Side-chain swaps in a nanobody directed at a peptidase C39-like domain

An aspartate closes the target chain, placing an acidic side chain at its very end. The target is a peptidase C39-like domain-containing protein, and the surface considered here combines that tail with strands, loops and a stretch of helix. The binder is a 113-residue nanobody (VHH), numbered sequentially along the chain rather than by an antibody scheme. All structures and binding effects described here are predicted by computer, and none comes from an experiment.

Target sequence: MTGVNMRFEFYNENPAGRNVGDCTVRAISKALGQSWDATYWNLCIEGNLLKDMPSSNAVWGAYLRRQGFERDIVRDDMSVADFATENPHGTYILALSGHVVCVQDSIIYDTWDSGNEIVLYYWMKED

Starting nanobody: DVQLVESGGGLVQPGGSLRLSCAASESKFIYQRMAWYRQGPGEQRELVAVILGSGYTRYADSVKGRFTISRDNAKNMVYLLMSNLRPEDTAVYYCNRFKSGPWGQGTQVTVSS

Co-folded model of the target and the binder:
Amino acid sequence: MTGVNMRFEFYNENPAGRNVGDCTVRAISKALGQSWDATYWNLCIEGNLLKDMPSSNAVWGAYLRRQGFERDIVRDDMSVADFATENPHGTYILALSGHVVCVQDSIIYDTWDSGNEIVLYYWMKED
Amino acid sequence: DVQLVESGGGLVQPGGSLRLSCAASESKFIYQRMAWYRQGPGEQRELVAVILGSGYTRYADSVKGRFTISRDNAKNMVYLLMSNLRPEDTAVYYCNRFKSGPWGQGTQVTVSS
Repeated sequence: MTGVNMRFEFYNENPAGRNVGDCTVRAISKALGQSWDATYWNLCIEGNLLKDMPSSNAVWGAYLRRQGFERDIVRDDMSVADFATENPHGTYILALSGHVVCVQDSIIYDTWDSGNEIVLYYWMKED
Repeated sequence: DVQLVESGGGLVQPGGSLRLSCAASESKFIYQRMAWYRQGPGEQRELVAVILGSGYTRYADSVKGRFTISRDNAKNMVYLLMSNLRPEDTAVYYCNRFKSGPWGQGTQVTVSS
């Protein structure tokens, strides 16, 4: 029996080691393989273009769309862990209530095990 | 874990039509994004058509207006209706959610006069 082993891995690449309201920077930096700093600046640029706060869903969503990501919905009551199980390969950015998390190759990358949180929608890029 | 079985391929003359079918082993699998890909001889696998969980559809430029993706949630089936087929549409066709996922055997479509 080969089962999918759902895993959580602590991930925080904030250069000062802080855990502040930077979940979108954190998740996007992991998903794109870019630094926290580069992600922060790119979100600020997108926010400036839209004249909105970099953390708003409209801004970080617009940034992801510019990077070639698409947004899609999920079924009701789907947890982050459920999502990871059903999508064992690839990189996804999941929007939760008040939080954003990266799931990559079945691993939840966050500052806590957010596996039981409910997914509202997700972003992914297919090349 | 999820198994995908493609069918409906065959030999067809240019201008002809085919409908491909994709069955998934798990009933909830096709409720979300599903796509058709194809791989011609010596080529990389390429995206042909997408249907999102929302129902929005998108197509590669080379097939836009000729191919239609659809799904039937009750039958747990995804379809690709191919019309006005051209020799360059010759390929093995696969269904999947994403390019990185597990692949079935595909179904061969050959367009030849």

The starting nanobody has no reliable modelled position on the target. Each round makes one or two swaps in the current lead, meaning the best design so far, and is compared with it.

Round 1. Y31F in CDR1 and F98R in CDR3 together come out far ahead in the prediction. The nanobody now takes up a defined position, with its Arg98 lying against target Tyr92 and Met124. The arginine forms a salt bridge with the terminal Asp127 and hydrogen bonds with Tyr92 and the backbone of His89 and Lys125. Its long stem and charged tip suit this partly hydrophobic, partly acidic spot, whereas phenylalanine offers neither charge nor side-chain hydrogen bonds. Binder Phe31 has no consistent contact, but the two swaps are not tested separately. Both are carried forward.

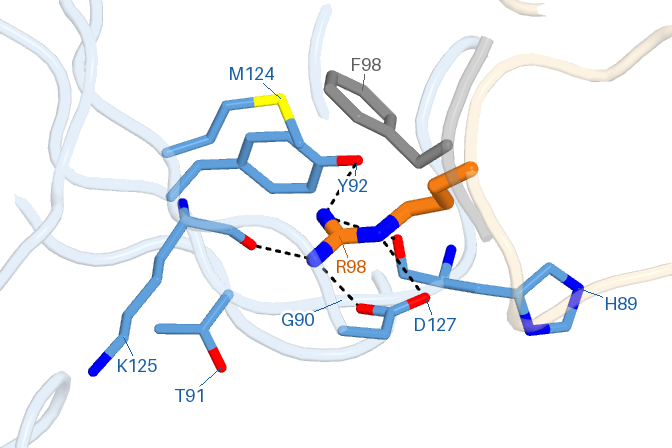
F98R with target His89, Tyr92, Met124, Lys125 and Asp127, showing the old side chain in gray, the new one in orange and the target's residues in blue. Only one of the repeated predictions is pictured each time, with dashes for its possible hydrogen bonds; a bond that most other predictions lack is treated as absent in the text.

Round 2. G53P and S54A, both in CDR2, are expected to hurt greatly. In the current lead, Gly53 and Ser54 hydrogen-bond through their backbones to target Asp72, and Ser54 also rests against Ile73. The variant cannot be placed with confidence. Proline lacks an amide hydrogen and restricts the backbone, so it may spoil this loop's fit, although the alanine could also contribute. The pair is dropped.

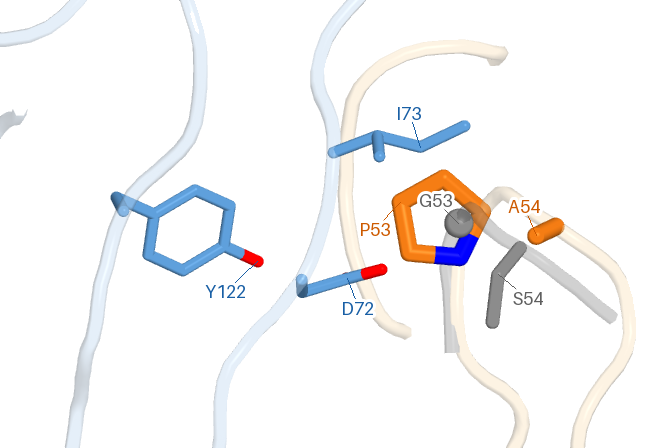
G53P and S54A near target Asp72, Ile73 and Tyr122, with the variant laid onto the earlier design's pose.

Round 3. R58L in CDR2 is predicted to be very harmful. Binder Arg58 forms a salt bridge with Glu70, on a target strand, and with leucine in its place no dependable binding position emerges. Since this is the only swap, the result suggests that the charge pair helps to anchor the nanobody. Arg58 stays.

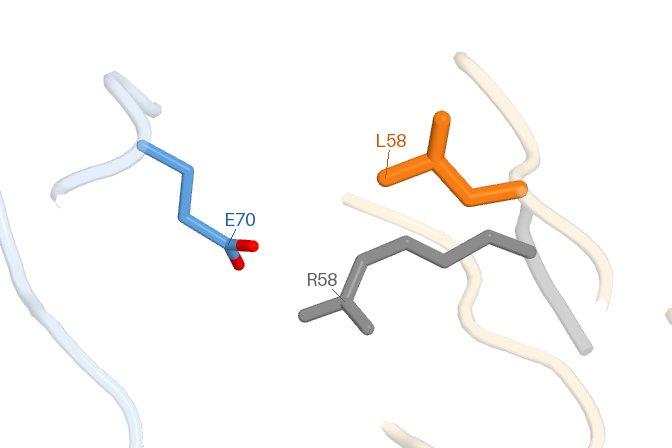
R58L beside target Glu70.

Round 4. With G53K in CDR2 and S100R in CDR3, the design comes out far behind in the prediction. The current lead uses the Gly53 backbone to bond with target Asp72, and both the backbone and hydroxyl of Ser100 to bond with Asp127. The variant has no convincing placement. Positive charges might seem to suit these aspartates, but long side chains may not fit where small residues approach so closely. Either swap could be responsible, and neither is kept.

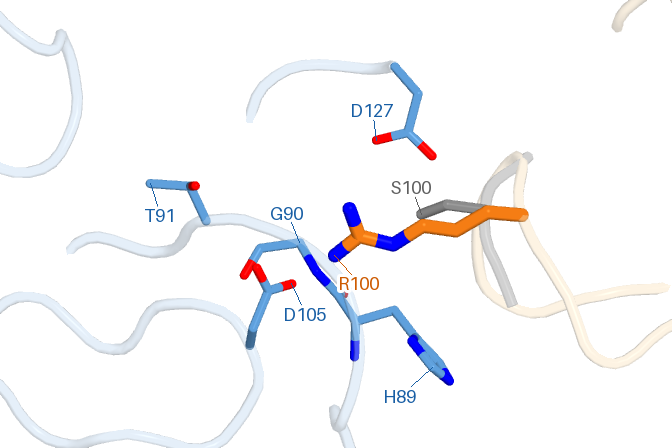
S100R near target His89, Gly90, Thr91 and Asp127, with the variant laid onto the earlier design's pose.

Round 5. G101A in CDR3 is expected to help. Binder Gly101 only grazes His89, in a target loop, whereas alanine sits against it and the neighbouring binder Pro102 joins in. The added methyl group probably fills a small gap and may steady CDR3. Although binder Leu52 loses touch with target Glu70, the variant becomes the current lead.

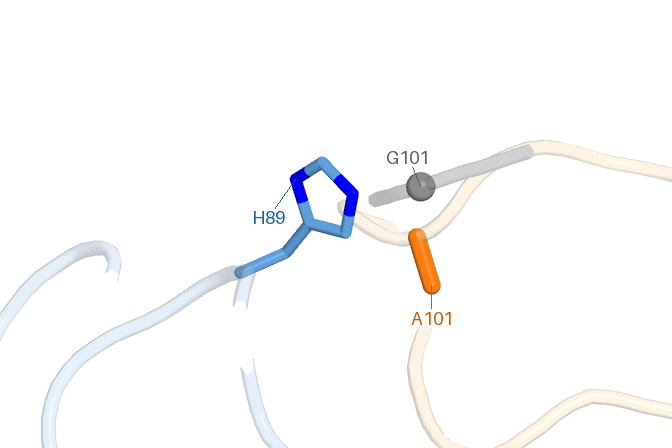
G101A beside target His89.

Round 6. K28G in CDR1 and L52K in CDR2 are predicted to be helpful as a pair. Binder Lys28 has a salt bridge with target Glu86 but lies close to the like-charged Arg75. Glycine gives up both the attraction and the repulsion, and merely brushes Arg75. At binder position 52, lysine preserves leucine's contact with target Asp72 while adding a salt bridge to Glu70 and a hydrogen bond to the Arg71 backbone, a plausible match for this acidic strand. Elsewhere, binder Phe31 takes up contact with target Ile73 as Ser54 loses it, and binder Arg58 pairs with target Glu126. The gain cannot be divided between the swaps, and both are retained.

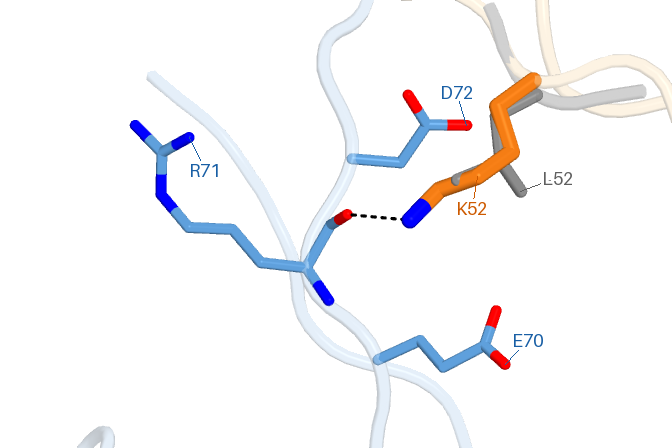
L52K with target Glu70, Arg71 and Asp72.

Round 7. The prediction puts R33E in CDR1 with P102D in CDR3 far behind. Binder Arg33 lies along target Met124 and forms a salt bridge with Glu126, while a glutamate there faces the like charges of Asp72 and Glu126. Binder Asp102 does not maintain the proline's contact with His89. Binder Phe31 and Gln32 also lose interactions, and new salt bridges from Arg98 and Lys99 do not compensate. Repulsion from an already acidic surface is a likely contributor. Both swaps are discarded.

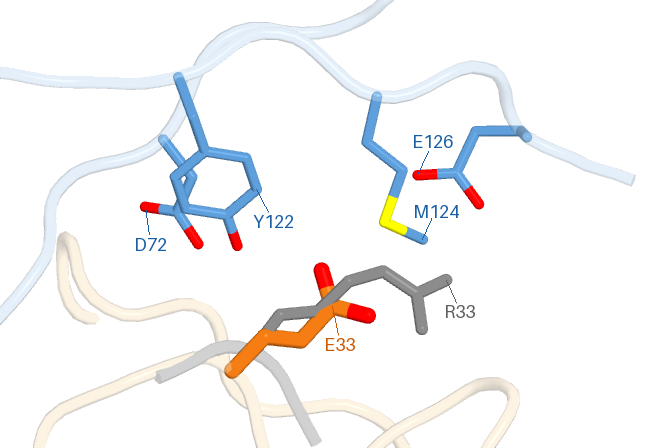
R33E with target Asp72, Tyr122, Met124 and Glu126.

Round 8. Combining K52L and S54N in CDR2 is expected to hurt. Leucine still touches target Asp72 but forfeits the lysine's bonds to Glu70 and Arg71. Binder Asn54 only skims Asp72 and Ile73, without the backbone hydrogen bond that serine makes. Binder Arg33 picks up Glu70 and Asp72, but Arg58 loses target Glu126 and Lys99 loses Asp127. Both swaps weaken CDR2's polar network, which may explain the setback, and the current lead is unchanged.

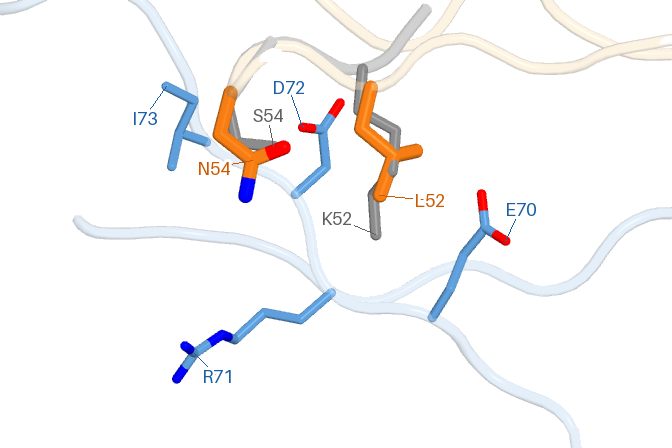
K52L and S54N with target Glu70, Arg71, Asp72 and Ile73.

Round 9. Q32L in CDR1, made with K99R in CDR3, comes out ahead in the prediction. Binder Gln32 hydrogen-bonds to target Asn87 and Tyr122, whereas leucine settles against Met78 and the helix residue Phe83, trading polar bonds for hydrophobic contact. Binder Arg99 keeps the lysine's contacts with Asp127 and adds a hydrogen bond to that residue's backbone. The backbone of binder Gly28 now bonds to target Arg75 as well. Either swap may supply the benefit, and both enter the current lead.

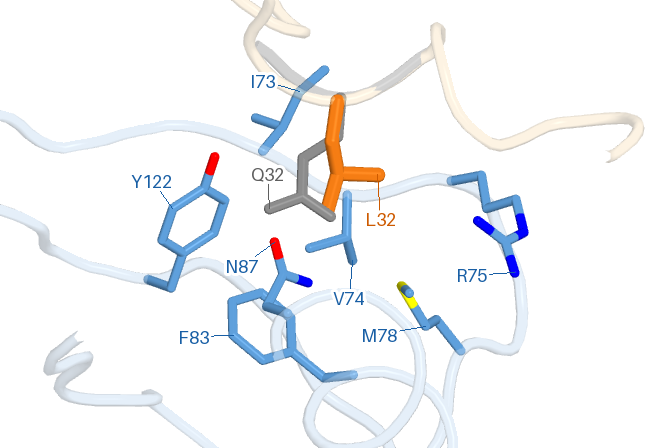
Q32L among target Val74, Met78, Phe83, Asn87 and Tyr122.

Round 10. F29I in CDR1 and R98S in CDR3 are predicted to be strongly harmful together. Binder Phe29 leans on Glu86 in the target helix, a contact that isoleucine does not sustain. Serine appears too short to replace Arg98, making only glancing contact with target His89, Tyr92, Met124 and Asp127. Binder Arg33 and Tyr37 engage Asp127 instead, but Leu32 leaves Met78 and Phe83, and Gly28 loses Arg75. Losing the arginine's network is a plausible cause, though it is not isolated here. Neither swap is adopted.

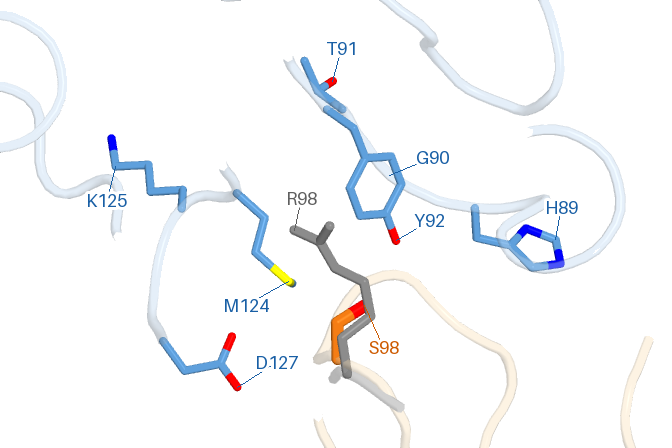
R98S with target His89, Tyr92, Met124, Lys125 and Asp127.

Round 11. R99Q and S100G in CDR3 are predicted to be harmless, leaving the design about level with the current lead. Glutamine still lies against target Asp127 and bonds to it through its own backbone, but lacks the arginine's extra hydrogen bond. Glycine gives up the serine's bonds to Asp127 and just brushes His89. Binder Arg33 and Tyr37 form new bonds with Asp127, which may offset these losses. With no clear gain, the current lead stands.

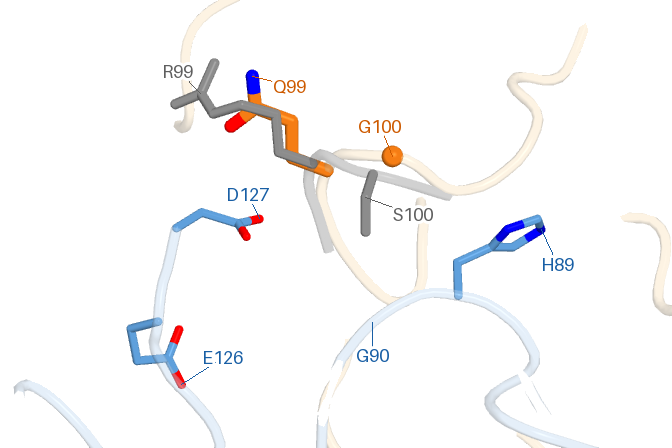
R99Q and S100G near target His89, Gly90, Glu126 and Asp127.

Round 12. F31Y in CDR1 plus G53A in CDR2 is expected to hurt severely. Binder Phe31 now covers the target loop residues Ile73, Val74 and Arg75, while tyrosine finds no lasting contact, perhaps because its hydroxyl is poorly accommodated. Binder Ala53 keeps the backbone bond to target Asp72 and touches Ile73, as does Ser54. Binder Gly28 and Leu32 also lose their partners. The disruption of CDR1 could stem from either swap, and both are set aside.

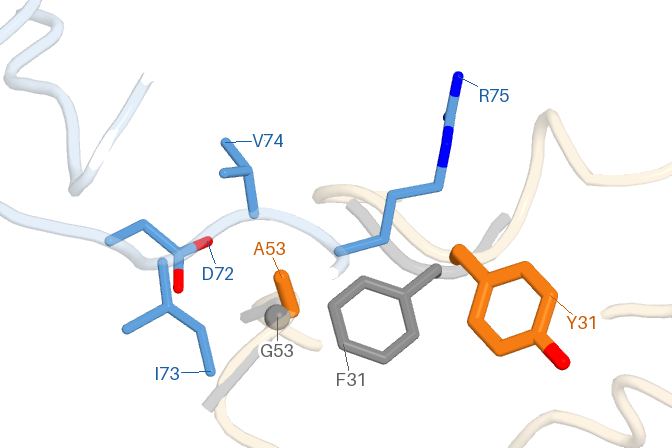
F31Y and G53A with target Asp72, Ile73, Val74 and Arg75.

Round 13. L32V in CDR1 leaves the design far behind in the prediction. Valine touches target Val74, Met78 and Tyr122 but misses Phe83, which leucine reaches. Binder Phe31 also loses target Ile73, and Lys52 loses its bond to the Arg71 backbone. Hydrophobicity alone therefore seems insufficient, and the shorter, beta-branched side chain may shift the neighbouring loops. Leu32 is kept.

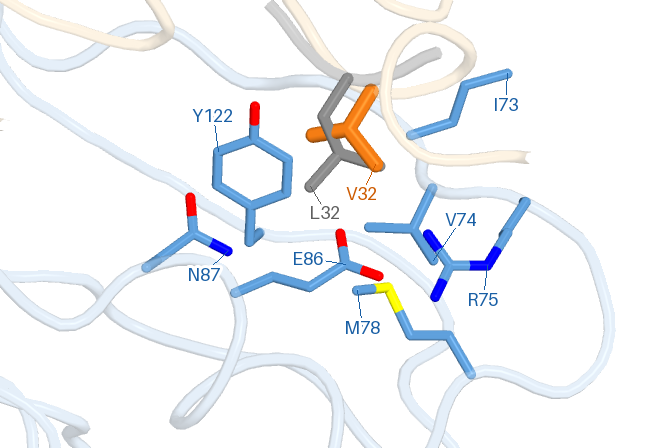
L32V among target Ile73, Val74, Met78 and Tyr122.

Round 14. L32Q in CDR1 and K52L in CDR2, which restore two starting residues, are predicted to be harmful. Glutamine returns to target Asn87 and Tyr122 at the expense of Met78 and Phe83. Leucine again loses the bonds to Glu70 and Arg71, with binder Arg33 pairing with Glu70 instead. Binder Gly28 and Phe31 shed contacts with the target loop. Both rounds containing K52L fare worse, which is consistent with a useful lysine, although neither tests it alone. The current lead remains.

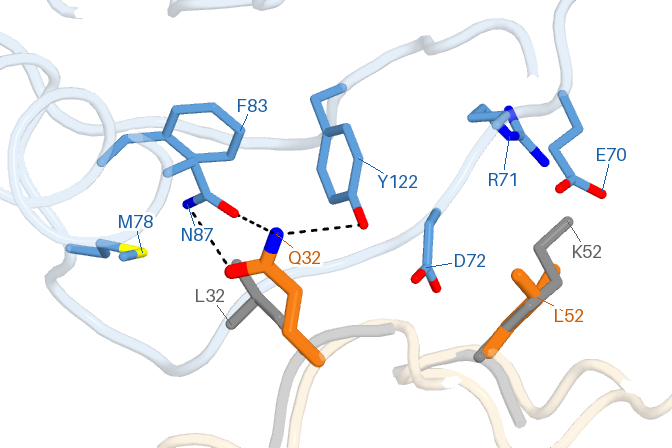
L32Q and K52L with target Glu70, Arg71, Asp72, Met78, Phe83, Asn87 and Tyr122.

Round 15. G53I in CDR2 is expected to do substantial harm. Isoleucine retains the backbone bond to target Asp72 and adds contact with Ile73, so its own contacts do not explain the result. However, binder Phe31 loses target Ile73 and Val74, and Gly28 loses Arg75. A side chain at position 53 may crowd CDR1 away from this loop or disfavour a backbone shape available to glycine. This fits the poor results of the proline, lysine and alanine variants, and Gly53 stays.

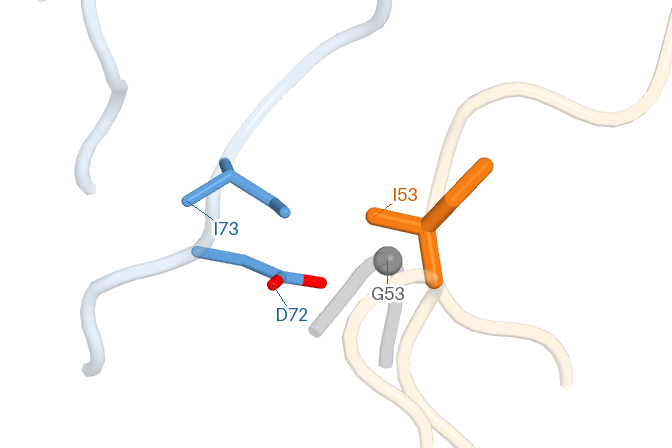
G53I beside target Asp72 and Ile73.

Round 16. F29R in CDR1 and S54H in CDR2 come out a long way behind in the prediction. In the current lead, Phe29 rests on target Glu86 and the Ser54 backbone bonds to Asp72. The variant has no trustworthy placement, even though arginine could in principle pair with Glu86. Loss of the phenyl ring or extra bulk in CDR2 could be responsible, and both swaps are dropped.

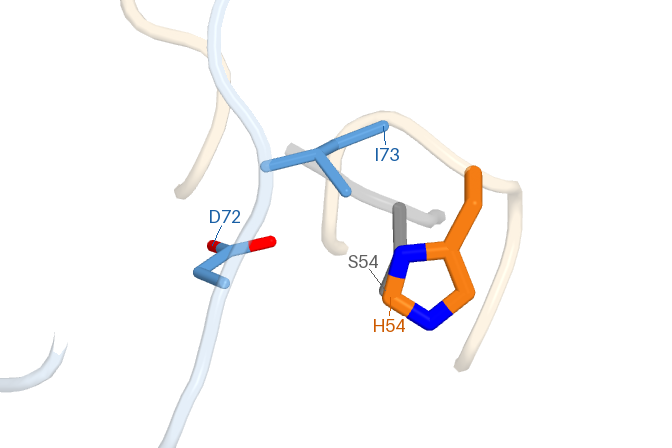
S54H beside target Asp72 and Ile73.

The best design overall is the one from round 9, carrying K28G, Y31F, Q32L, L52K, F98R, K99R and G101A. It comes out far ahead of the start in the prediction and has a confidently modelled interface.

Final nanobody: DVQLVESGGGLVQPGGSLRLSCAASESGFIFLRMAWYRQGPGEQRELVAVIKGSGYTRYADSVKGRFTISRDNAKNMVYLLMSNLRPEDTAVYYCNRRRSAPWGQGTQVTVSS

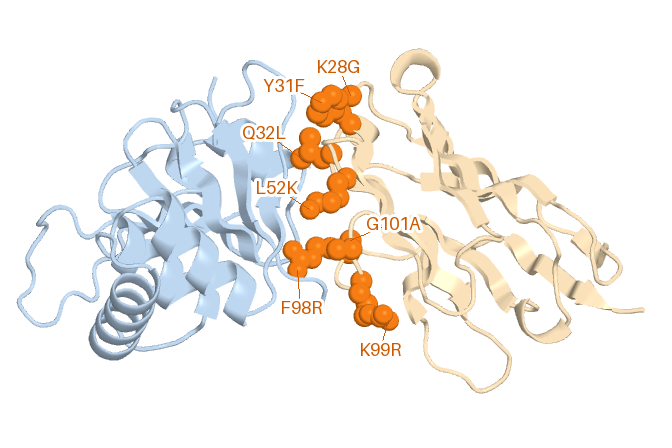
The whole final complex, with the target in pale blue, the binder in pale orange and the side chains that differ from the start as orange spheres.

For this target, the predictions favor positive side chains facing the acidic strand and tail. Binder Lys52 and Arg58 pair with target Glu70, Arg33 with Glu126, and Arg98 with Asp127 while also lying against Tyr92 and Met124. Binder Arg97, never varied, bonds to target Asn87. Between the acidic regions, the predictions favor closely fitted hydrophobic residues: binder Phe31 over target Ile73 to Arg75, Leu32 reaching Met78 and Phe83, and Phe29 against Glu86. Small residues suit the close approaches, with binder Gly53 and Ser54 at target Asp72, Gly28 at Arg75, and Ala101 beside Pro102 at His89. Binder positions 99 and 100 tolerate glutamine and glycine together.

The single swaps give the firmest guidance, favoring alanine at 101 and arguing against leucine at 58, valine at 32 and isoleucine at 53. Paired swaps further suggest avoiding other replacements for Gly53, acidic residues at 33 and 102, a short side chain at 98, and departures from Phe29, Phe31, Lys52 or Ser54.